# Side-chain swaps in a minibinder against SixA

The target is the phosphohistidine phosphatase SixA from an Elusimicrobiota bacterium.

Target sequence: MQVLIVRHAAAGDRAEWSKKGKPDEIRPLTQKGRDKWRQAAKGLCALVDKIDVIVSSPLARAIETADILHKRFPSAKLEKLEALRPGGEAAPVFARLGEADGPAVVAFVGHEPDLSALLARMLTGEPDSFADLRKGSTALVEFEAAPKPGRGVLRWLLQPSQLRRMA

Starting binder sequence: MNSDFLDFILEFAELQRQFLKNKSKISLKIAKRQMKNQIEVLVKFFGSEEDYKEIMKKLKSLLGDSIESIDKFIEYLRELKKKN

This is the structural model for those sequences.
Amino acid sequence: MQVLIVRHAAAGDRAEWSKKGKPDEIRPLTQKGRDKWRQAAKGLCALVDKIDVIVSSPLARAIETADILHKRFPSAKLEKLEALRPGGEAAPVFARLGEADGPAVVAFVGHEPDLSALLARMLTGEPDSFADLRKGSTALVEFEAAPKPGRGVLRWLLQPSQLRRMA
Amino acid sequence: MNSDFLDFILEFAELQRQFLKNKSKISLKIAKRQMKNQIEVLVKFFGSEEDYKEIMKKLKSLLGDSIESIDKFIEYLRELKKKN
Repeated sequence: MQVLIVRHAAAGDRAEWSKKGKPDEIRPLTQKGRDKWRQAAKGLCALVDKIDVIVSSPLARAIETADILHKRFPSAKLEKLEALRPGGEAAPVFARLGEADGPAVVAFVGHEPDLSALLARMLTGEPDSFADLRKGSTALVEFEAAPKPGRGVLRWLLQPSQLRRMA
Repeated sequence: MNSDFLDFILEFAELQRQFLKNKSKISLKIAKRQMKNQIEVLVKFFGSEEDYKEIMKKLKSLLGDSIESIDKFIEYLRELKKKN
């Protein structure tokens, strides 16, 4: 099983958005963030042959990031998972992986610091993060057996600028 | 050798070193496997086949089950960068 971990693309400034009195949940990507992520998602096509399911946080910036990814992998199913919200628990994410077929390619779209903690759980079994993922960064984790904490092997971790240069 | 290629490998090697120091559950064998995987991806876009062979020869020559091997690899990469 292969798992893509994607931090949502660049969104509008949180402080400026809050001043408008609008919920953080609907804060959108910036135009520049969309454009850069479109190019990075094109670069992912050189590295990933298929995605069977894209599972996103229900927040607008994550959904928009997942929709852009889906345009490059249109056969993928689109799903939402509440556990991918900021502050969500990791156990439902692993439960969702356990429902997928062994050869599946699953993408998760979410938020920091939760995604760095999730990556650490996949690689080491513990949530203690070793690095922050930049917006639009993607990691590929491989599980040779059941997708359980500590059983993942990192295939690669690519920054958005590197992905764009692969397009 | 391309300086971007070296910078990207070095950045990832530093990340693996941090893993090894902070997480006793990741062995040097796993860290070397992850280094190999990352280098294979990076060379396709930022390096050459000659660069890959040189770096992989050095990575494969690192023996033992200790963080000293990753430290030696990082120093090797830093010395290569100085020559550029």

All structures and binding effects described here come from computational prediction, not from experiment.

## Contacts along the two binder helices

Round 1 pairs F8L with R33K. In the starting binder, F8 on helix 1 rests against target Q162, and R33 on helix 2 lies against target V153. Predicted binding is essentially unchanged, and neither swap is kept. L8 and K33 meet the same partners, which suggests that these contacts need neither an aromatic ring nor arginine in particular.

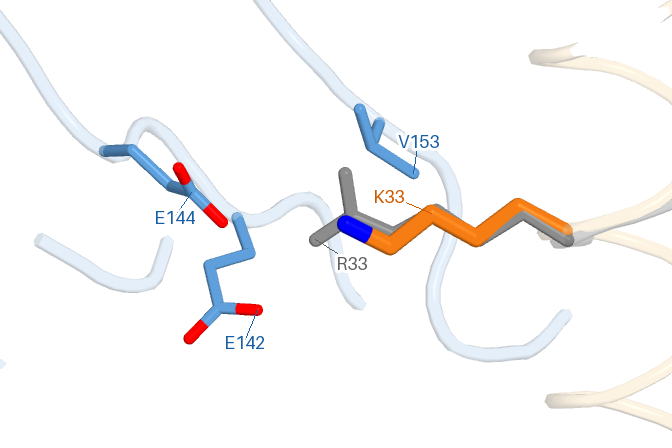
R33K near target E142, E144 and V153, with the old side chain in gray, the new one in orange and target residues in blue. These views use one predicted model apiece and draw its polar contacts as dashes; the text follows the consensus of the predictions, so the two can differ.

Round 2 makes the swap Q18R on helix 1, where the glutamine only grazes target F130. The predicted effect is positive, and this becomes the best design so far. R18 lies against F130 and hydrogen-bonds to its backbone, while binder N22 also comes into contact with that residue. Fuller coverage of this hydrophobic loop residue is the likely source of the gain.

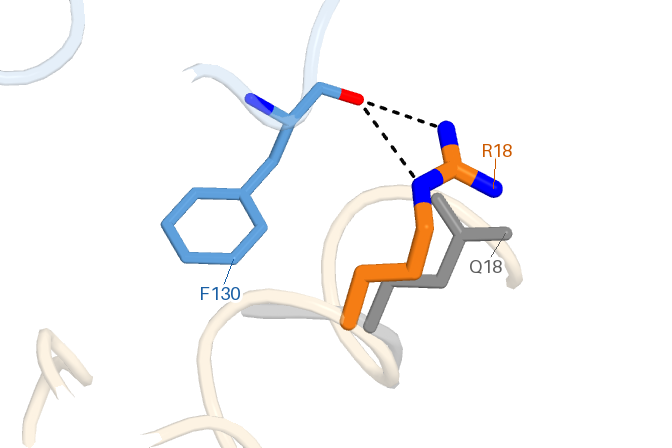
Q18R beside target F130.

Round 3 combines E11A and F45V. Binder E11, on helix 1, forms a salt bridge with target R134, while F45, on helix 2, covers target A46, L47 and M166. The result is a large predicted loss, and both swaps are dropped. A11 has no lasting contact, and V45 reaches only M166. Elsewhere, binder R18 stops resting on target F130, and binder N37 loses its hydrogen bond to the backbone of target L154. Either shortened side chain could be responsible.

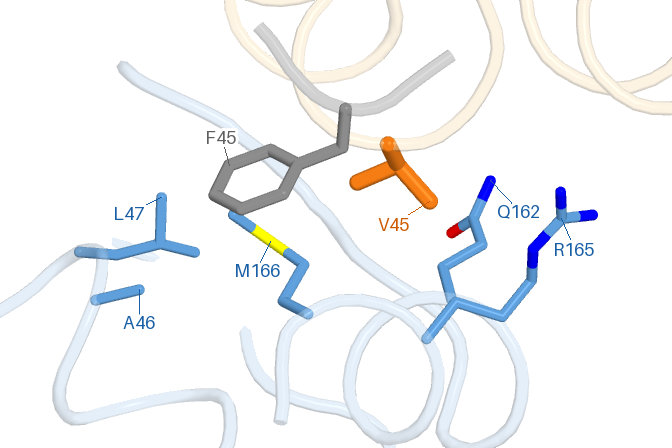
F45V among target A46, L47, Q162, R165 and M166.

Round 4 introduces F12E on helix 1 and L42V on helix 2. F12 sits against target L154, and L42 lightly brushes target L158 and Q162. The variant scores far below the best design so far and is set aside. E12 only skims target L157, and V42 only skims M166. The binder settles differently: its F8 meets target R165, but its L15 leaves target F130 and A131, and R18 loses its backbone hydrogen bond. A charge placed against a hydrophobic surface is a plausible cause, although L42V may contribute.

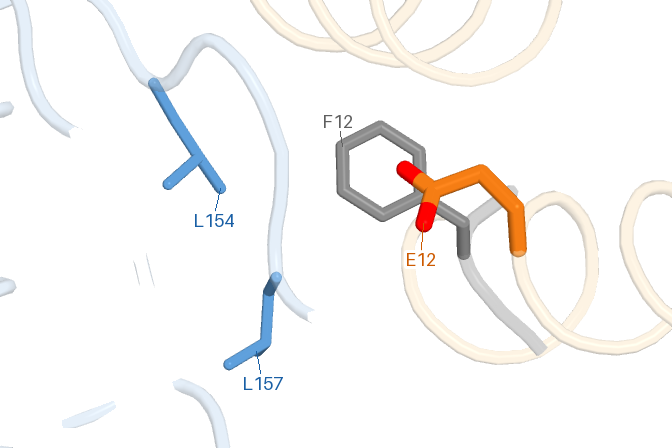
F12E near target L154 and L157.

Round 5 tests D4E near the start of helix 1, where the aspartate forms a salt bridge with target R165. The predicted effect is neutral, so D4 stays. E4 makes the same bridge, and the flexible arginine presumably accommodates an acid of either length.

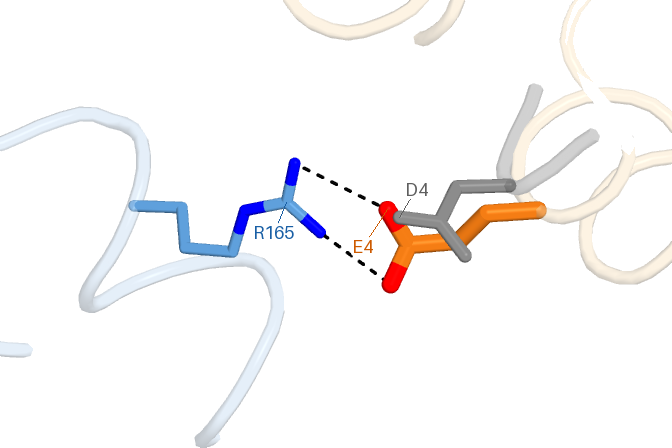
D4E beside target R165.

Round 6 applies D4W and R33A together. In the best design so far, D4 pairs with target R165, and R33 both contacts target V153 and forms a salt bridge with target E144. The combination is predicted to impair binding and is not adopted. W4 lies against R165 without the charge pairing, and A33 no longer reaches the target. Binder N37 gains a hydrogen bond to target R155, but binder R18 and N22 no longer rest on target F130, and binder F46 leaves target Q162. The loss could stem from either position.

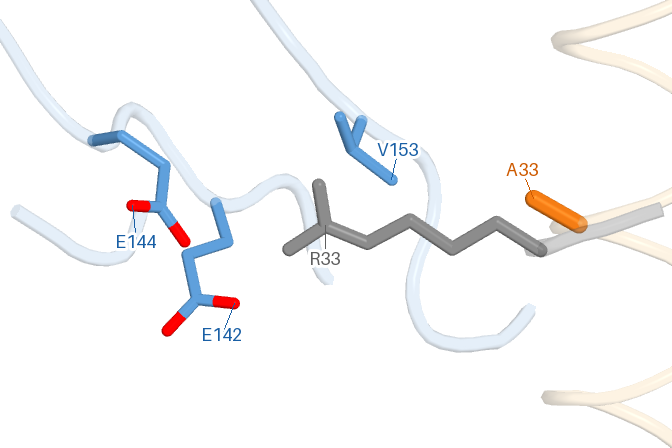
R33A near target E142, E144 and V153.

Round 7 changes helix 2 with I30T and R33L. I30 has only a marginal contact with target V153, while R33 touches V153 and pairs with target E144. The variant scores level with the best design so far, which stands. T30 is out of contact, and L33 keeps the V153 contact without a salt bridge. The E144 bridge therefore seems dispensable, pointing to the lost D4 bridge or the lost V153 contact as likelier explanations for round 6.

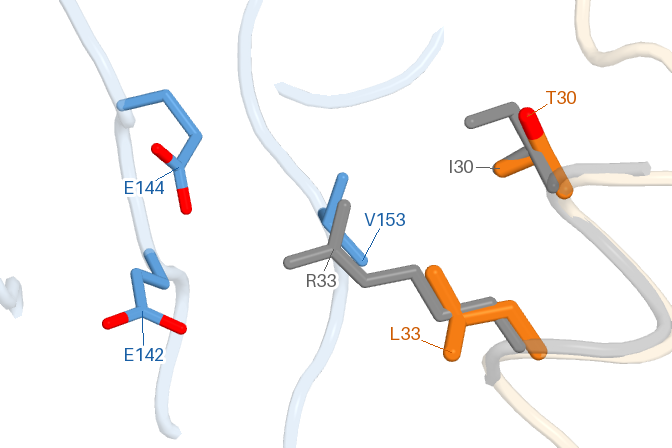
R33L and I30T near target E142, E144 and V153.

Round 8 brings Q34L and F46V, both on helix 2. Q34 lies along target V153 and L154 and hydrogen-bonds to the L154 backbone, while F46 contacts target Q162, R165 and M166. The predicted effect is strongly negative, and neither swap goes forward. L34 touches target F130 and L154 but cannot make the hydrogen bond, and V46 falls short of the target. As the binder repositions, its F8 reaches target R165, its F12 leaves L154, its L15 leaves F130, and R18 loses its backbone bond. Removing a polar anchor, a large hydrophobic contact or both probably unseats the helices.

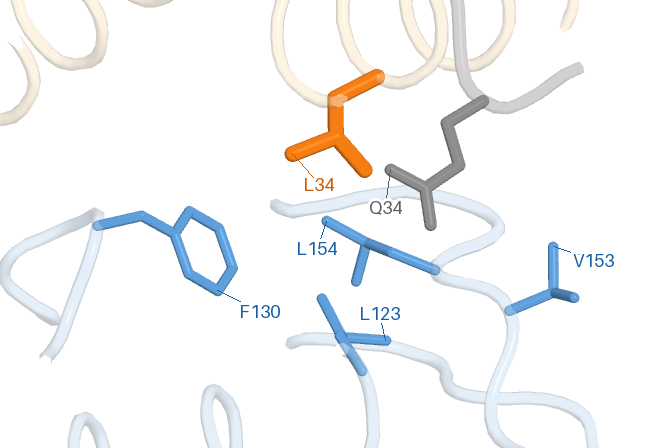
Q34L among target L123, F130, V153 and L154.

## The connecting loop and helix 1

Round 9 makes the swap K25G in the loop between the helices, where the lysine only brushes target T124. There is no clear predicted gain or loss, and K25 is retained. G25 has the same faint contact, so the lysine side chain appears to add little.

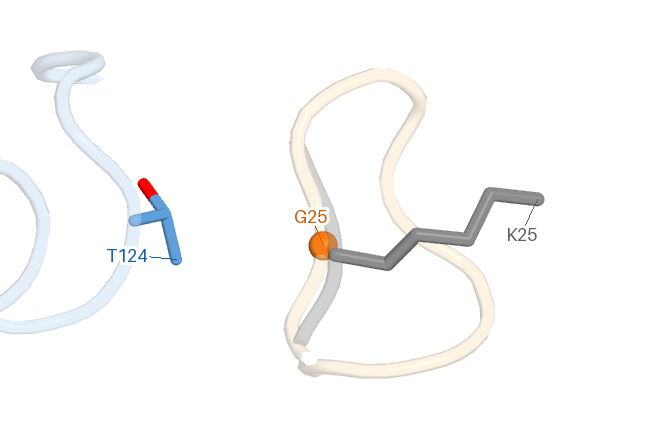
K25G near target T124.

Round 10 tries E11F, replacing the helix 1 glutamate that pairs with target R134. The swap is predicted to impair binding and is discarded. F11 makes only glancing contact with target L157 and Q159, apparently too little to compensate for the salt bridge. This fits the loss in round 3, where alanine also removed the acid.

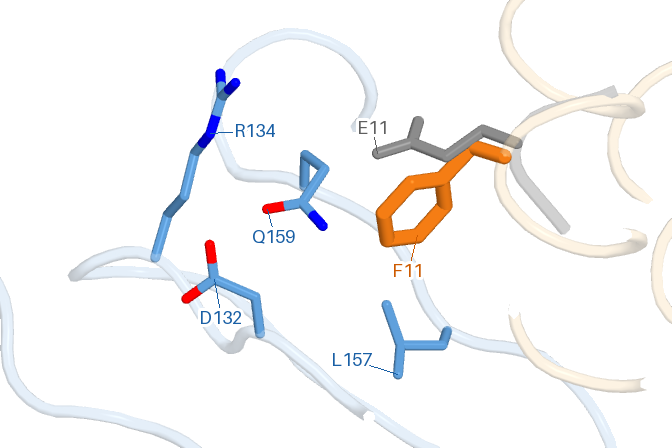
E11F among target D132, R134, L157 and Q159.

Round 11 tests R18V at the arginine that rests on target F130 and bonds to its backbone. The variant scores about the same as the best design so far, so R18 remains. V18 still contacts F130, although the hydrogen bond is gone, binder L15 leaves target A131, and binder N22 leaves F130. Nonpolar contact with F130 may thus matter more at this position than the hydrogen bond.

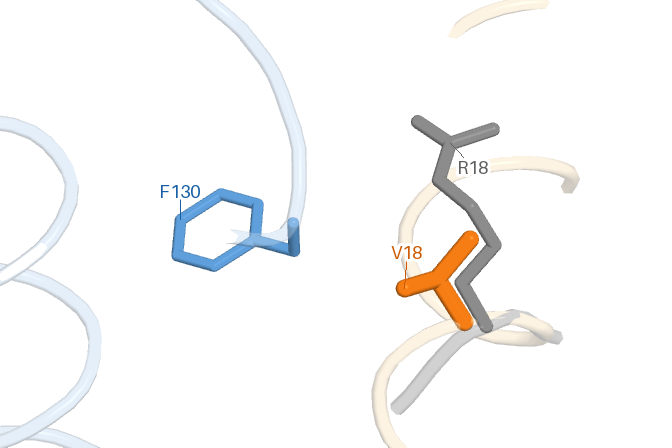
R18V beside target F130.

## The target's strands and flanking surfaces

Round 12 places N37E on helix 2. The asparagine hydrogen-bonds to the backbone of target L154 and lies against target R155. Predicted binding holds steady, and the swap is not carried forward. E37 stays against R155 and forms a salt bridge with it, but gives up the backbone bond. The two interactions may roughly offset each other.

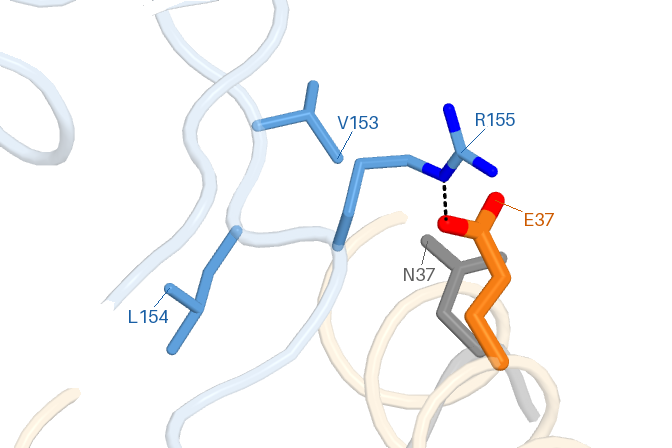
N37E near target V153, L154 and R155.

Round 13 joins R18F with the loop swap I26E. R18 contacts target F130 and its backbone, and I26 rests against target L123. The outcome is a predicted loss, leaving the best design so far in place. F18 still touches F130 without a hydrogen bond, E26 makes no stable contact, and binder N22 leaves F130. Because valine at position 18 is tolerated with similar losses, suspicion falls on the charge replacing hydrophobic I26, though the bulk of F18 cannot be excluded.

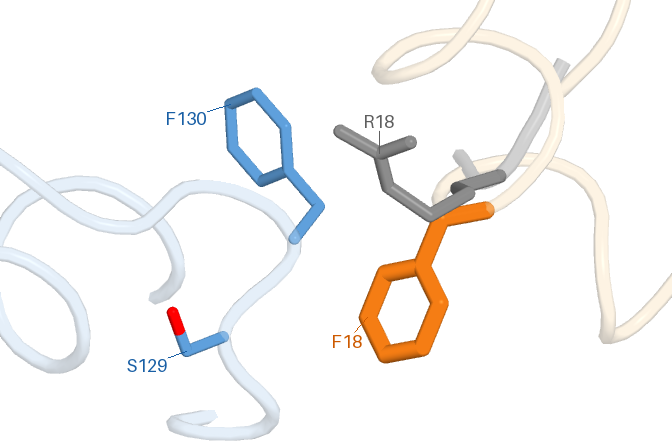
R18F near target S129 and F130.

Round 14 tests F45K, replacing the helix 2 ring that covers target A46, L47 and M166. The predicted effect is negligible, and F45 is kept. K45 contacts only M166, and binder N22 loses touch with target F130. Valine had the same reduced footprint in round 3, so E11A now looks the likelier cause of that loss, although a short, branched valine may also suit this helix less well than lysine.

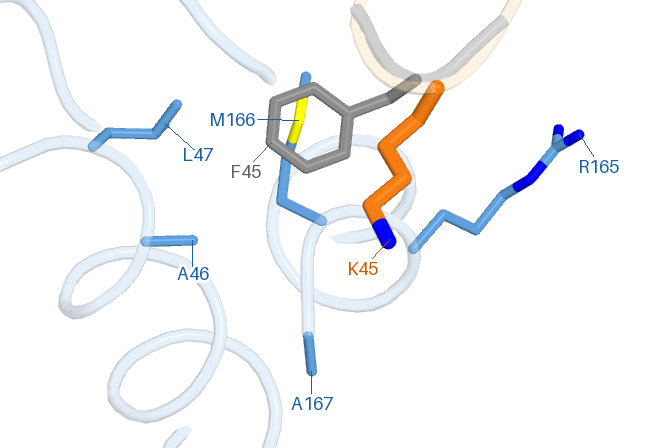
F45K among target A46, L47, R165, M166 and A167.

Round 15 makes the swap Q38I on helix 2. The glutamine lies against target W156 and hydrogen-bonds to the backbone of target L157. This single change gives a large predicted loss and is rejected. I38 still touches W156 but has no polar group to offer the backbone. Binder V41 also leaves W156, R18 stops resting on target F130, and binder F46 leaves target Q162. The glutamine probably satisfies an exposed strand edge and helps hold the neighboring contacts in register.

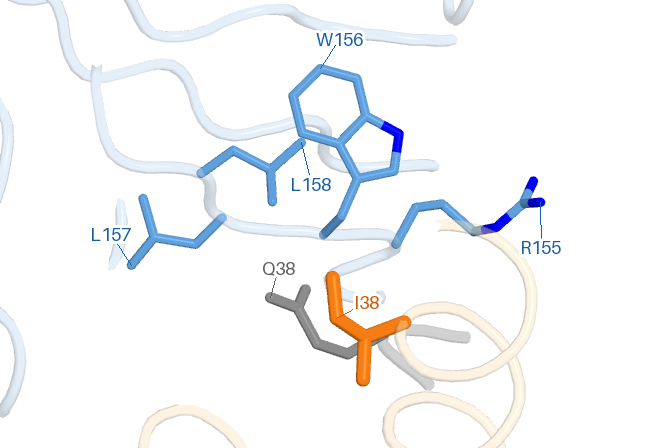
Q38I near target R155, W156, L157 and L158.

## The target loop around F130

Round 16 combines Q16M on helix 1 with K23H in the binder's loop. Neither original residue has a persistent contact with the target. The pair is predicted to improve binding, and both swaps are kept. M16 lies against target F130. H23 nestles against target T124, E126 and D128, hydrogen-bonding to T124 and to the D128 backbone. Binder N22 trades its F130 contact for a hydrogen bond to the backbone of target S129, while binder F46 leaves target Q162. Methionine suits the aromatic surface and histidine the polar loop, so both may contribute, but their effects are not separated.

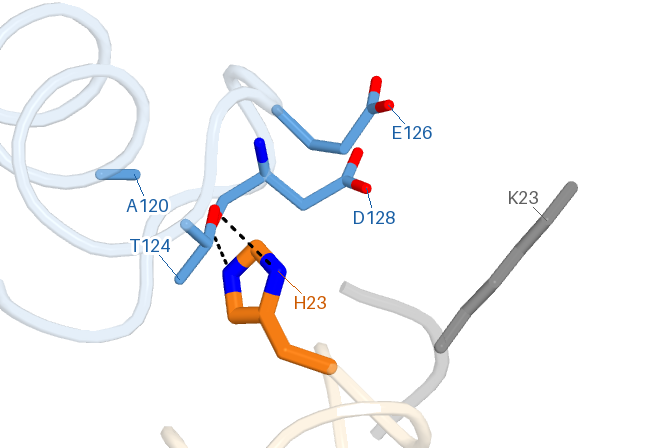
K23H among target A120, T124, E126 and D128.

## What the target favors

The best design overall comes from round 16 and carries Q16M, Q18R and K23H. It scores far above the starting binder, and its interface is predicted with confidence.

Final binder sequence: MNSDFLDFILEFAELMRRFLKNHSKISLKIAKRQMKNQIEVLVKFFGSEEDYKEIMKKLKSLLGDSIESIDKFIEYLRELKKKN

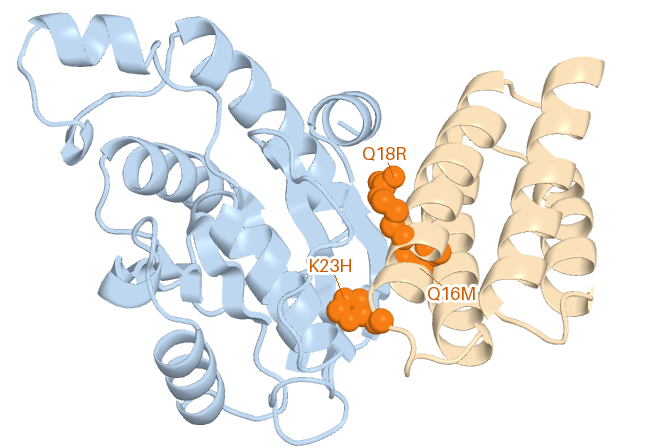
The final complex, with the target in pale blue, the binder in pale orange and side chains that differ from the start as orange spheres.

The predictions favor a binder that surrounds target F130 and the nearby L123, T124 and L154 with nonpolar surface, supplied here by F12, L15, M16, F19 and I26, together with R18 or a valine in its place. They also favor polar side chains that reach the target's backbone. Q38, bonded to target L157, has the clearest support. Q34 at target L154 and H23 at the target's T124 to D128 stretch fit the same pattern, although each was changed only in a pair.

Toward the edges, the predictions favor an acid at binder position 11, which pairs with target R134 in earlier models and hydrogen-bonds to Q159 in the final one. Either acid serves at position 4 opposite target R165, and the large F46 is probably worth keeping against target R165 and M166. Binder positions 8, 25, 30, 33, 37 and 45 each accept at least one alternative with little predicted change.

The swaps to avoid are hydrophobic replacements for Q38 or E11, each predicted to weaken binding on its own. Paired swaps also argue, less firmly, against charges at binder positions 12 and 26, the loss of the Q34 amide or the D4 acid, and a small side chain at position 46.